Target: tRNA pseudouridine synthase A, from Bacillota bacterium (the sequence may be a single domain of it).

Target sequence: MLQGRQGKNPDEGAQGHGQRLADPGWLCRNNGGVGMAGNLIGNTALILEYDGAAYAGWQYQINADTVQQQVERACQRLFGVAVSVRGASRTDAGVHARGQVAAIVLPRPFPQEKLPSALNWHLPQDIRVKTTFSVPGNFNPVTWAAGKIYNYYIFQRRQALAIGDKYCWHIPRELDMAAMNSASRFCLGTHDFASFQAAGSSVVDTQRTLRHFFCRRRGNLIIITCIGDGFLYNMVRILVGTLVEVGLGKLPPDMMQSIVSACHRPAAGPTAPARGLFLERVLYRPSLDSYRLL

Starting binder, a 79-residue minibinder: MFSFLDKILGIDPDLAEKLINFLDENGIDVYQVQDLFKNQEDGEELSALFSSIADYLEEKYGEDLSEDEVRDQLKAMFV

Every structure and every change in binding described here is computed by a model that judges predicted interfaces; nothing has been measured.

## Design 1

The mutations are Leu9→Val/Glu17→Ala/Leu23→Gln/Tyr31→Leu, made on the starting binder. The design is predicted to bind worse, so the starting binder remains the incumbent. Leu9 lies in helix 1 of the binder, Glu17 and Leu23 in helix 2, and Tyr31 in helix 3. Neither the starting binder nor this variant is placed on the target with any confidence, so there are no dependable contacts to compare. The contacts therefore don't explain the result, and with four mutations made together, none can be singled out.

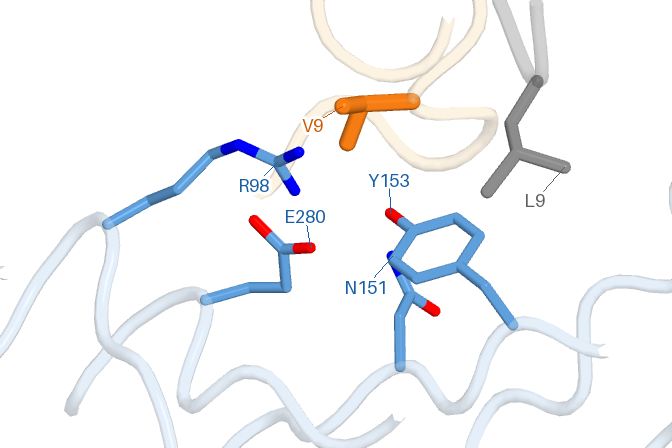
Close-up of Leu9→Val, with the old side chain in gray, the new one in orange and target residues Arg98, Asn151, Tyr153 and Glu280 in blue; the old binder is laid onto the new pose. Only one of the repeated predictions is pictured each time, with dashes for its possible hydrogen bonds; the text goes by what most predictions agree on, which may be fewer bonds.

## Design 2

This design carries Ser3→Asp/Tyr31→His. It is a better predicted binder than the starting one and becomes the incumbent. The binder now has a usable predicted pose, in which His31, in helix 3, sits against the target's Asn181, Arg185 and Phe214. Its side chain hydrogen-bonds to Ser184 and Arg185, and to the backbone of Phe213. Asp3, in the loop before helix 1, has no lasting contact. A likely reason is that histidine offers a compact ring that is also polar, which suits a patch mixing polar residues with an aromatic one. The contacts point to position 31, but the two mutations are not separated here.

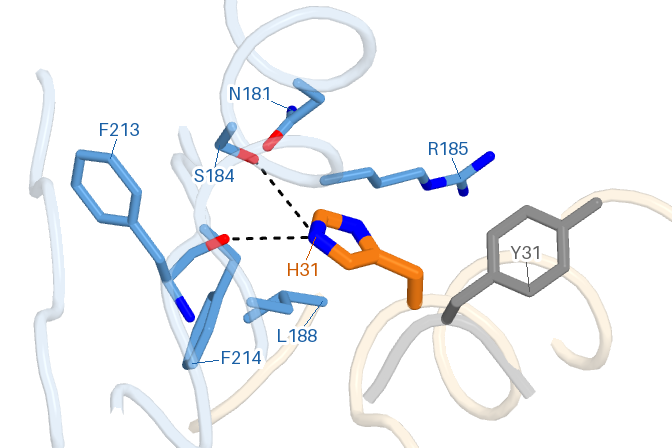
Close-up of Tyr31→His, with target residues Asn181, Ser184, Arg185, Leu188, Phe213 and Phe214.

## Design 3

Val30→Ala is made alone, next door to His31 in helix 3. Predicted binding is improved, and Ala30 is carried forward. In the incumbent, Val30 rests against the target's His212 and Phe214. Ala30 keeps the contact with Phe214, and its backbone now hydrogen-bonds to His212. Elsewhere, binder Asp29 reaches Leu188, the Gln34 side chain bonds to the backbone of Cys215, and the backbone of Val79 bonds to Arg218, while Phe2 lets go of Tyr167 and Phe278. The smaller side chain probably allows a closer approach between helix 3 and the strand carrying His212 and Phe214.

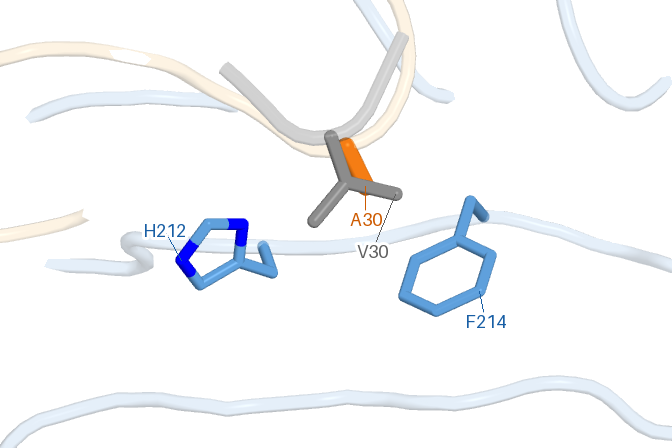
Close-up of Val30→Ala, with target residues His212 and Phe214.

## Design 4

The one mutation is Ile53→Val, in helix 4. It is predicted to be beneficial, and the design becomes the incumbent. Neither isoleucine nor valine at this position has a steady contact with the target, so the interface gives no explanation. An indirect effect through the binder's own fold is possible, but nothing here shows it.

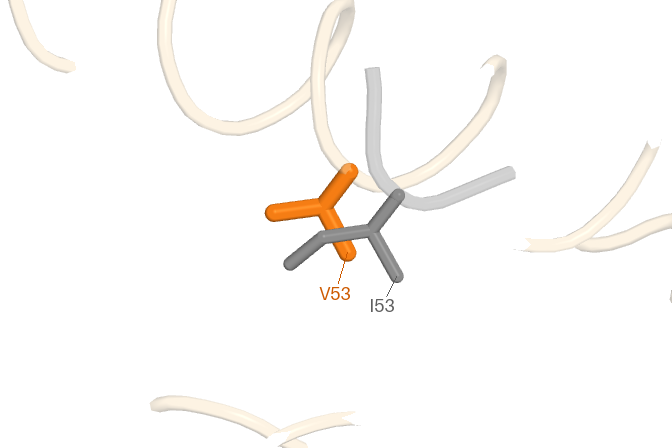
Close-up of Ile53→Val, with no target residue close enough to be drawn.

## Design 5

Asp24→Trp, in helix 2, is tested by itself. The mutation is predicted to be strongly deleterious, and the incumbent stays. Asp24 lies against the target's Arg211, forms salt bridges with Arg211 and Arg285, and hydrogen-bonds to His212. Trp24 still lies against Arg211 but has none of the other contacts. The likely reason is charge: a neutral tryptophan cannot replace an acid between two arginines, however much surface it offers.

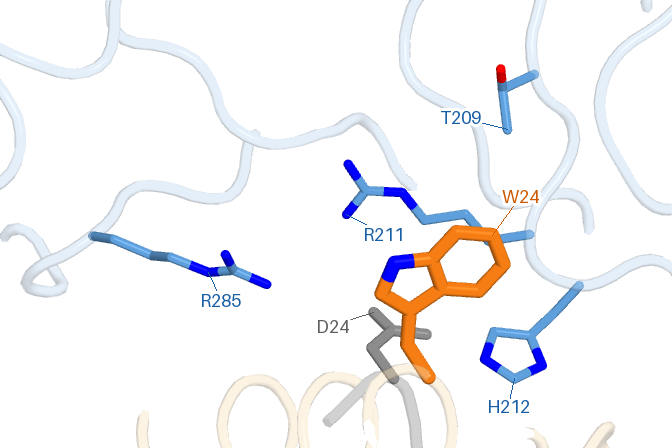
Close-up of Asp24→Trp, with target residues Thr209, Arg211, His212 and Arg285.

## Design 6

Four mutations come together: Leu9→Ile/Ile11→Val/Ala30→Tyr/Lys75→Pro. This is a far poorer predicted binder than the incumbent, which is kept. Beforehand, Leu9 in helix 1 touches the target's Ile223, Ala30 contacts Phe214 and bonds to His212 through its backbone, and Lys75 in helix 5 is only marginally near Arg218. Ile11, in the loop after helix 1, has no steady contact. Afterwards the model no longer places the binder with confidence, so no new contacts can be read. Proline is a poor fit within a helix, which may contribute, but the large Tyr30 could matter as well, and the design does not separate them.

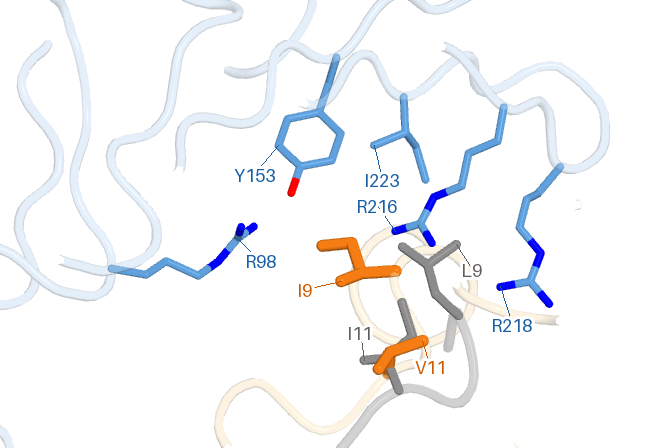
Close-up of Leu9→Ile and Ile11→Val, with target residues Arg98, Tyr153, Arg216, Arg218 and Ile223.

## Design 7

The mutations are Leu19→Ile/Asn21→Phe/Gln32→Glu/Asp72→Ser. Together they are predicted to be beneficial, and all four pass into the new incumbent. The visible change is at position 21 in helix 2. Asn21 only grazes the target's Arg285, whereas Phe21 lies across Ala146, Leu283, Tyr284 and Arg285. Positions 19, 32 and 72 have no steady contact before or after. Nearby, Glu25 gains a salt bridge with Arg285, and Ala30 regains contact with His212. Phenylalanine's larger nonpolar surface plausibly suits Ala146 and Leu283, though the gain belongs to the set of four.

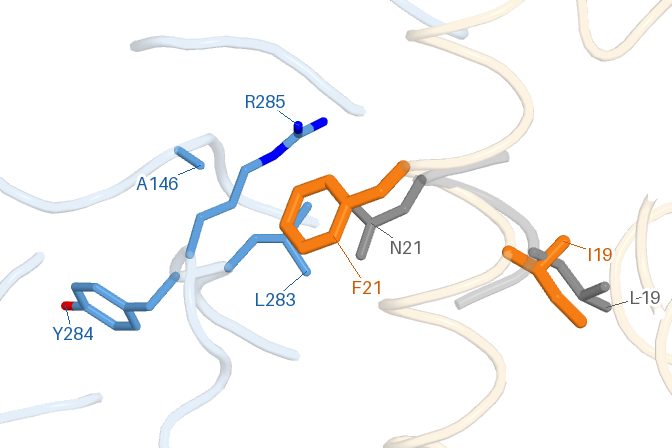
Close-up of Asn21→Phe and Leu19→Ile, with target residues Ala146, Leu283, Tyr284 and Arg285.

## Design 8

Met1→Pro changes the first residue of the binder. Predicted binding is essentially unchanged, and the incumbent stays. Met1 lies against the target's Lys130, and Pro1 has no steady contact. The salt bridge between binder Asp6 and target Arg98 also disappears, while Asp29 gains contact with Leu188. Since these shifts come with no clear change, the contact made by Met1 probably contributes little.

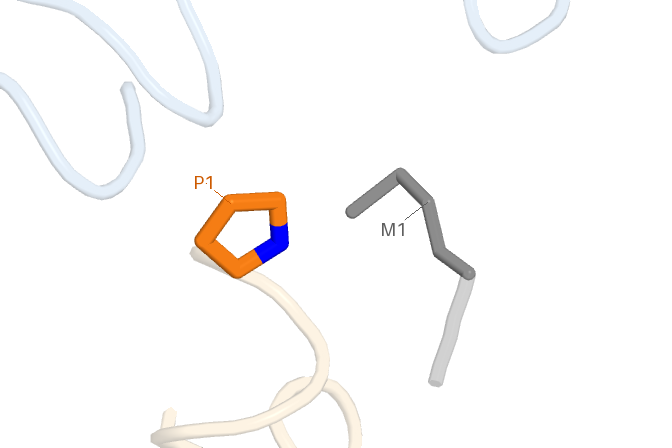
Close-up of Met1→Pro, with the old binder laid onto the new pose and no target residue close enough to be drawn.

## Design 9

Here His31→Asn is made alone, in helix 3. The design is predicted to bind far worse, and His31 is retained. In the incumbent, His31 touches Asn181, Ser184, Arg185 and Phe214, and its side chain hydrogen-bonds to Ser184 and to the backbones of Asn181 and Phe213. Asn31 keeps only the contact with Arg185. Away from the mutation, the Asp6–Arg98 salt bridge and the contact between Phe21 and Tyr284 are lost, while Asp29 gains Leu188. Asparagine is polar but smaller and has no ring, so it probably cannot cover this patch as histidine does.

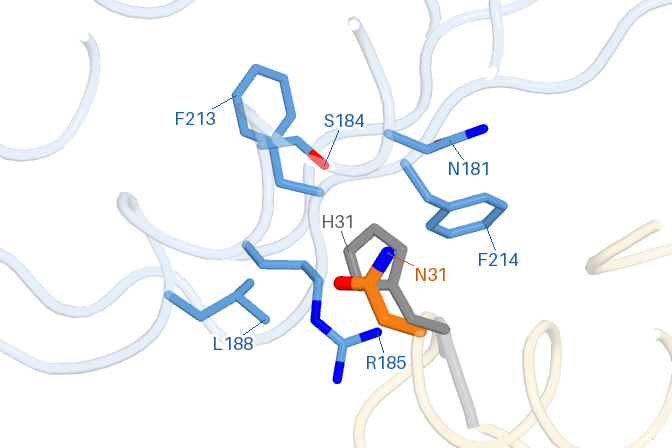
Close-up of His31→Asn, with target residues Asn181, Ser184, Arg185, Leu188, Phe213 and Phe214.

## Design 10

Asp3→Gln swaps an acid for a neutral polar residue in the first loop. The mutation is predicted to be about neutral, and the incumbent keeps Asp3. Asp3 forms salt bridges with the target's Arg98 and Lys130 but also sits close to Glu49, another negative charge. Gln3 makes only slight contact with Glu49 and Arg98. The Asp6–Arg98 salt bridge goes too, while Phe2 gains Tyr153 and Leu5 gains Leu221. Losing the attraction to Arg98 and Lys130 may be offset by relief from the repulsion of Glu49.

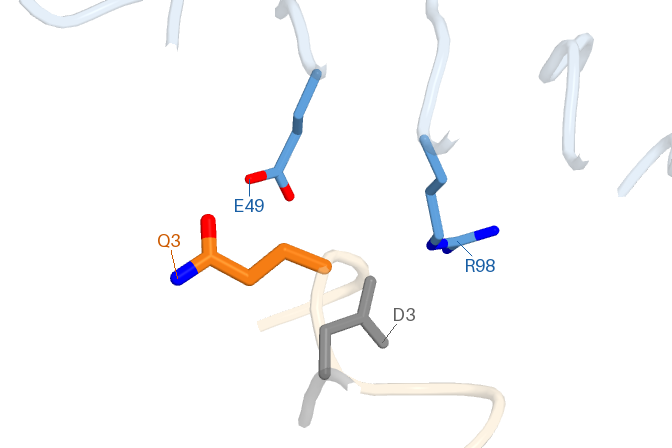
Close-up of Asp3→Gln, with target residues Glu49 and Arg98 and the old binder laid onto the new pose.

## Design 11

Two mutations are paired, Gln34→Met/Lys60→Asn. Predicted binding is about the same, so the incumbent remains. Gln34, in helix 3, touches the target's Phe214 and hydrogen-bonds through its side chain to the backbone of Cys215. Met34 keeps Phe214 but loses that bond. Position 60, in helix 4, has no steady contact either way. His31 also loses its bond to the Asn181 backbone and its contact with Ser184. The retained contact with Phe214 may be enough at position 34, since methionine is nonpolar and flexible.

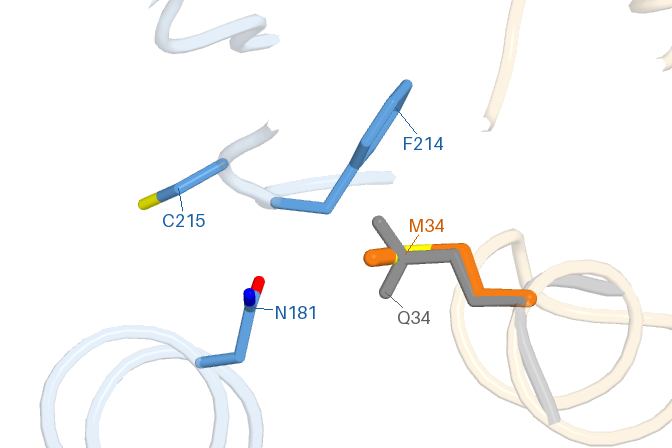
Close-up of Gln34→Met, with target residues Asn181, Phe214 and Cys215.

## Design 12

This design combines Lys7→Glu/Glu25→Asp/Asp35→Glu. It is a better predicted binder, and all three mutations enter the incumbent. Position 7, in helix 1, has no steady contact before or after. At position 25, in helix 2, the salt bridge with the target's Arg285 survives the change to the shorter acid. At position 35, in helix 3, Asp35 has no steady contact, but Glu35 forms a salt bridge with Arg185. The longer acid probably reaches an arginine that aspartate does not, although the three mutations are not tested apart.

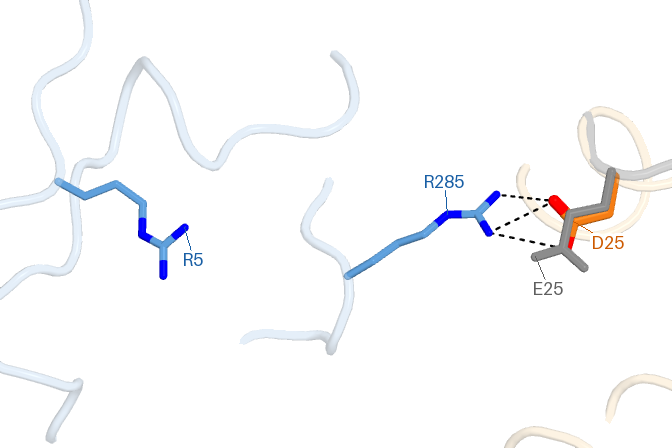
Close-up of Glu25→Asp, with target residues Arg5 and Arg285.

## Design 13

The set is Leu9→Val/Asp14→Tyr/Asp25→Ala/Ala76→Val. It is predicted to bind far worse, and the incumbent is kept. Asp14, in helix 2, has a salt bridge with the target's Arg281 but lies near the like-charged Asp289. Tyr14 touches Phe133, Arg281 and Asp289 and hydrogen-bonds to Arg281. Ala25 loses the salt bridge with Arg285. Val9 loses a backbone bond to Arg218, and Val76, in helix 5, keeps its backbone bond to Arg218 but not the one to Arg216. Glu17 gains Ser287 and Phe4 gains Leu221, while Asp3 and Asp6 lose their salt bridges with Lys130 and Arg98. Removing acids that face arginines is a plausible cause, but the shares of the four mutations are unknown.

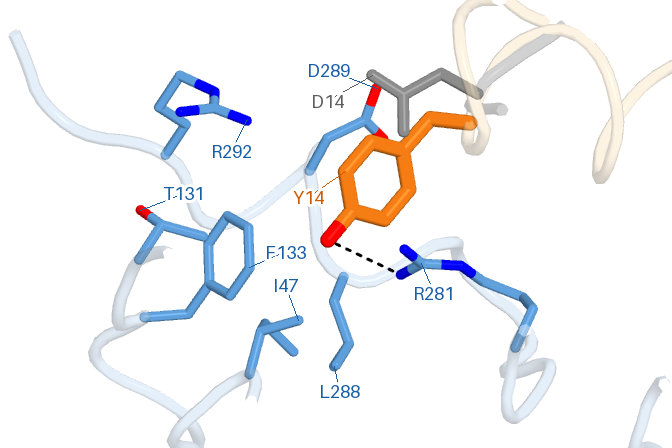
Close-up of Asp14→Tyr, with target residues Ile47, Thr131, Phe133, Arg281, Leu288, Asp289 and Arg292.

## Design 14

The mutations are Phe21→Tyr/Ala30→His/His31→Tyr/Gln34→His. The result is a far poorer predicted binder, and the incumbent stays. Tyr21 keeps Leu283 and Arg285 and bonds to the backbone of Tyr284, but loses Ala146. His30 gains contacts with Leu188 and Phe213 and bonds to His212 and the Phe213 backbone. Tyr31, by contrast, is left with Arg185 alone, and His34 loses both Phe214 and Cys215. Asp6 also loses Arg98. The bulkier tyrosine probably fits poorly where histidine 31 sat, yet the four mutations cannot be disentangled.

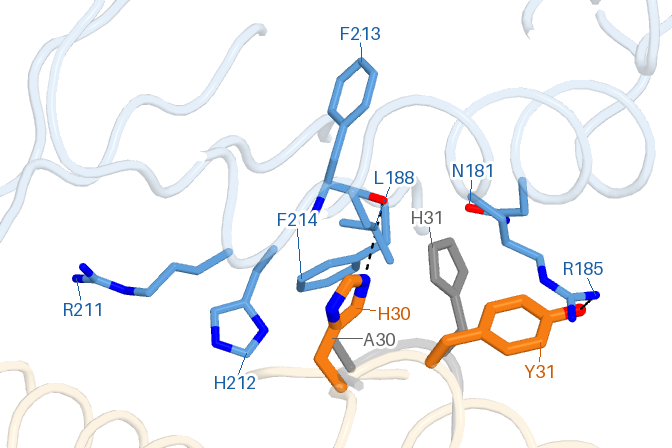
Close-up of His31→Tyr and Ala30→His, with target residues Asn181, Arg185, Leu188, Arg211, His212, Phe213 and Phe214.

## Design 15

Ile11→Asp is a single mutation in the loop between helices 1 and 2. It is predicted to be strongly deleterious, and Ile11 stays. Ile11 has only a marginal contact with the target's Arg216. Asp11 forms a salt bridge with Lys130 but lies near the like-charged Glu49, and the whole binder takes a different pose. Replacing a nonpolar side chain with a charged one probably disfavors the original placement, and the new salt bridge does not make up for it.

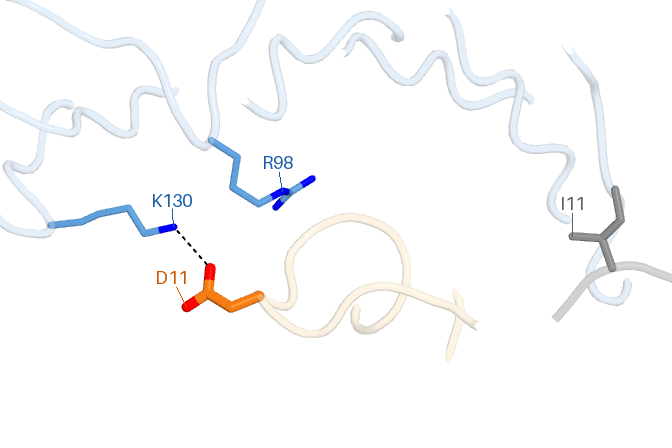
Close-up of Ile11→Asp, with target residues Arg98 and Lys130 and the old binder laid onto the new pose.

## Design 16

Four mutations are made at once: Ile11→Gln/Glu17→Tyr/Asp24→Tyr/Asp29→Tyr. Predicted binding is greatly reduced, and the incumbent is unchanged. Glu17, in helix 2, touches the target's Arg281 and Leu283, forms a salt bridge with Arg281 and bonds to the backbone of Tyr284. Tyr17 touches Ile149, Arg281 and Leu283 without those polar links. Tyr24 touches Arg211, Ile227 and Leu283 but loses the salt bridge with Arg211 and the bond to His212. Tyr29 gains firmer contact with Leu188 and Arg211, and Gln11 has none. The pose shifts, and Asp3 and Asp6 lose their salt bridges. Trading two acids for neutral rings beside arginines is the likeliest problem, though not an isolated one.

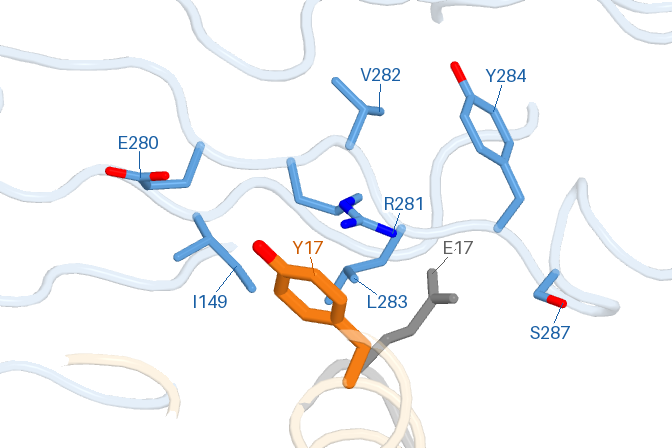
Close-up of Glu17→Tyr, with target residues Ile149, Glu280, Arg281, Val282, Leu283, Tyr284 and Ser287.

## Design 17

The last set is Gly43→Ser/Phe50→Ile/Ser52→Asp, in a loop and helix 4. It is predicted to be about neutral, and the incumbent stands. None of the three positions has a steady contact with the target before or after, which is consistent with the lack of a clear change.

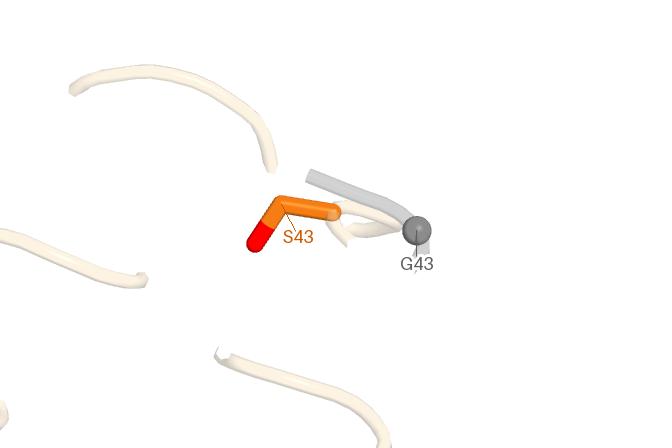
Close-up of Gly43→Ser, with no target residue close enough to be drawn.

## The best design

Design 12 is the overall best. It is predicted to bind far better than the starting binder, and its interface is predicted with confidence.

Final binder: MFDFLDEILGIDPDLAEKIIFFLDDNGIDAHEVQELFKNQEDGEELSALFSSVADYLEEKYGEDLSEDEVRSQLKAMFV

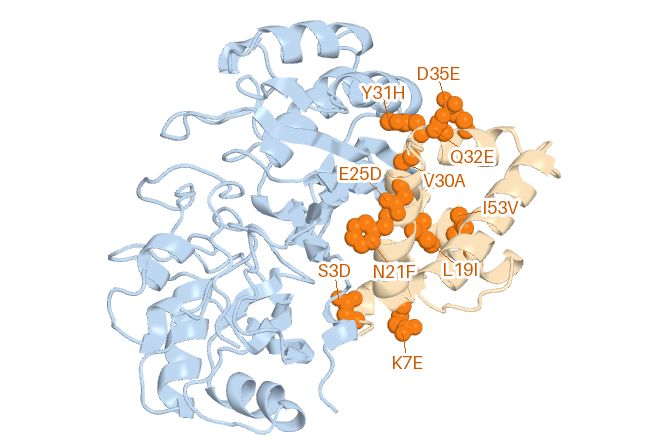
The whole final complex, with the target in pale blue, the binder in pale orange and the side chains that differ from the start as orange spheres.

## What this target wants from a binder

The predictions favor a binder whose helices 2 and 3 carry most of the interface. Position 31 is the clearest case: histidine is favored, asparagine alone is strongly disfavored, and tyrosine and leucine appear only in poorer company. Beside it, position 30 favors a small alanine over valine, and the larger tyrosine and histidine occur only in losing sets.

The target's arginines call for acids. Asp24, facing Arg211, has the firmest support, since tryptophan alone is strongly disfavored there. Acids at 14, 17, 25 and 35 fit the same pattern, facing Arg281, Arg285 and Arg185, but their separate worth is untested. Position 21 appears to want a nonpolar aromatic such as phenylalanine, again judged only within sets.

Position 11 should stay nonpolar: aspartate there is strongly disfavored despite its new salt bridge. Positions 1 and 3 look tolerant, as does 34 toward methionine. What to avoid, then, is giving up acids that face arginines, crowding position 30, or counting any new contact as a gain. Ile53→Val is a reminder that some predicted improvements have no explanation at the interface.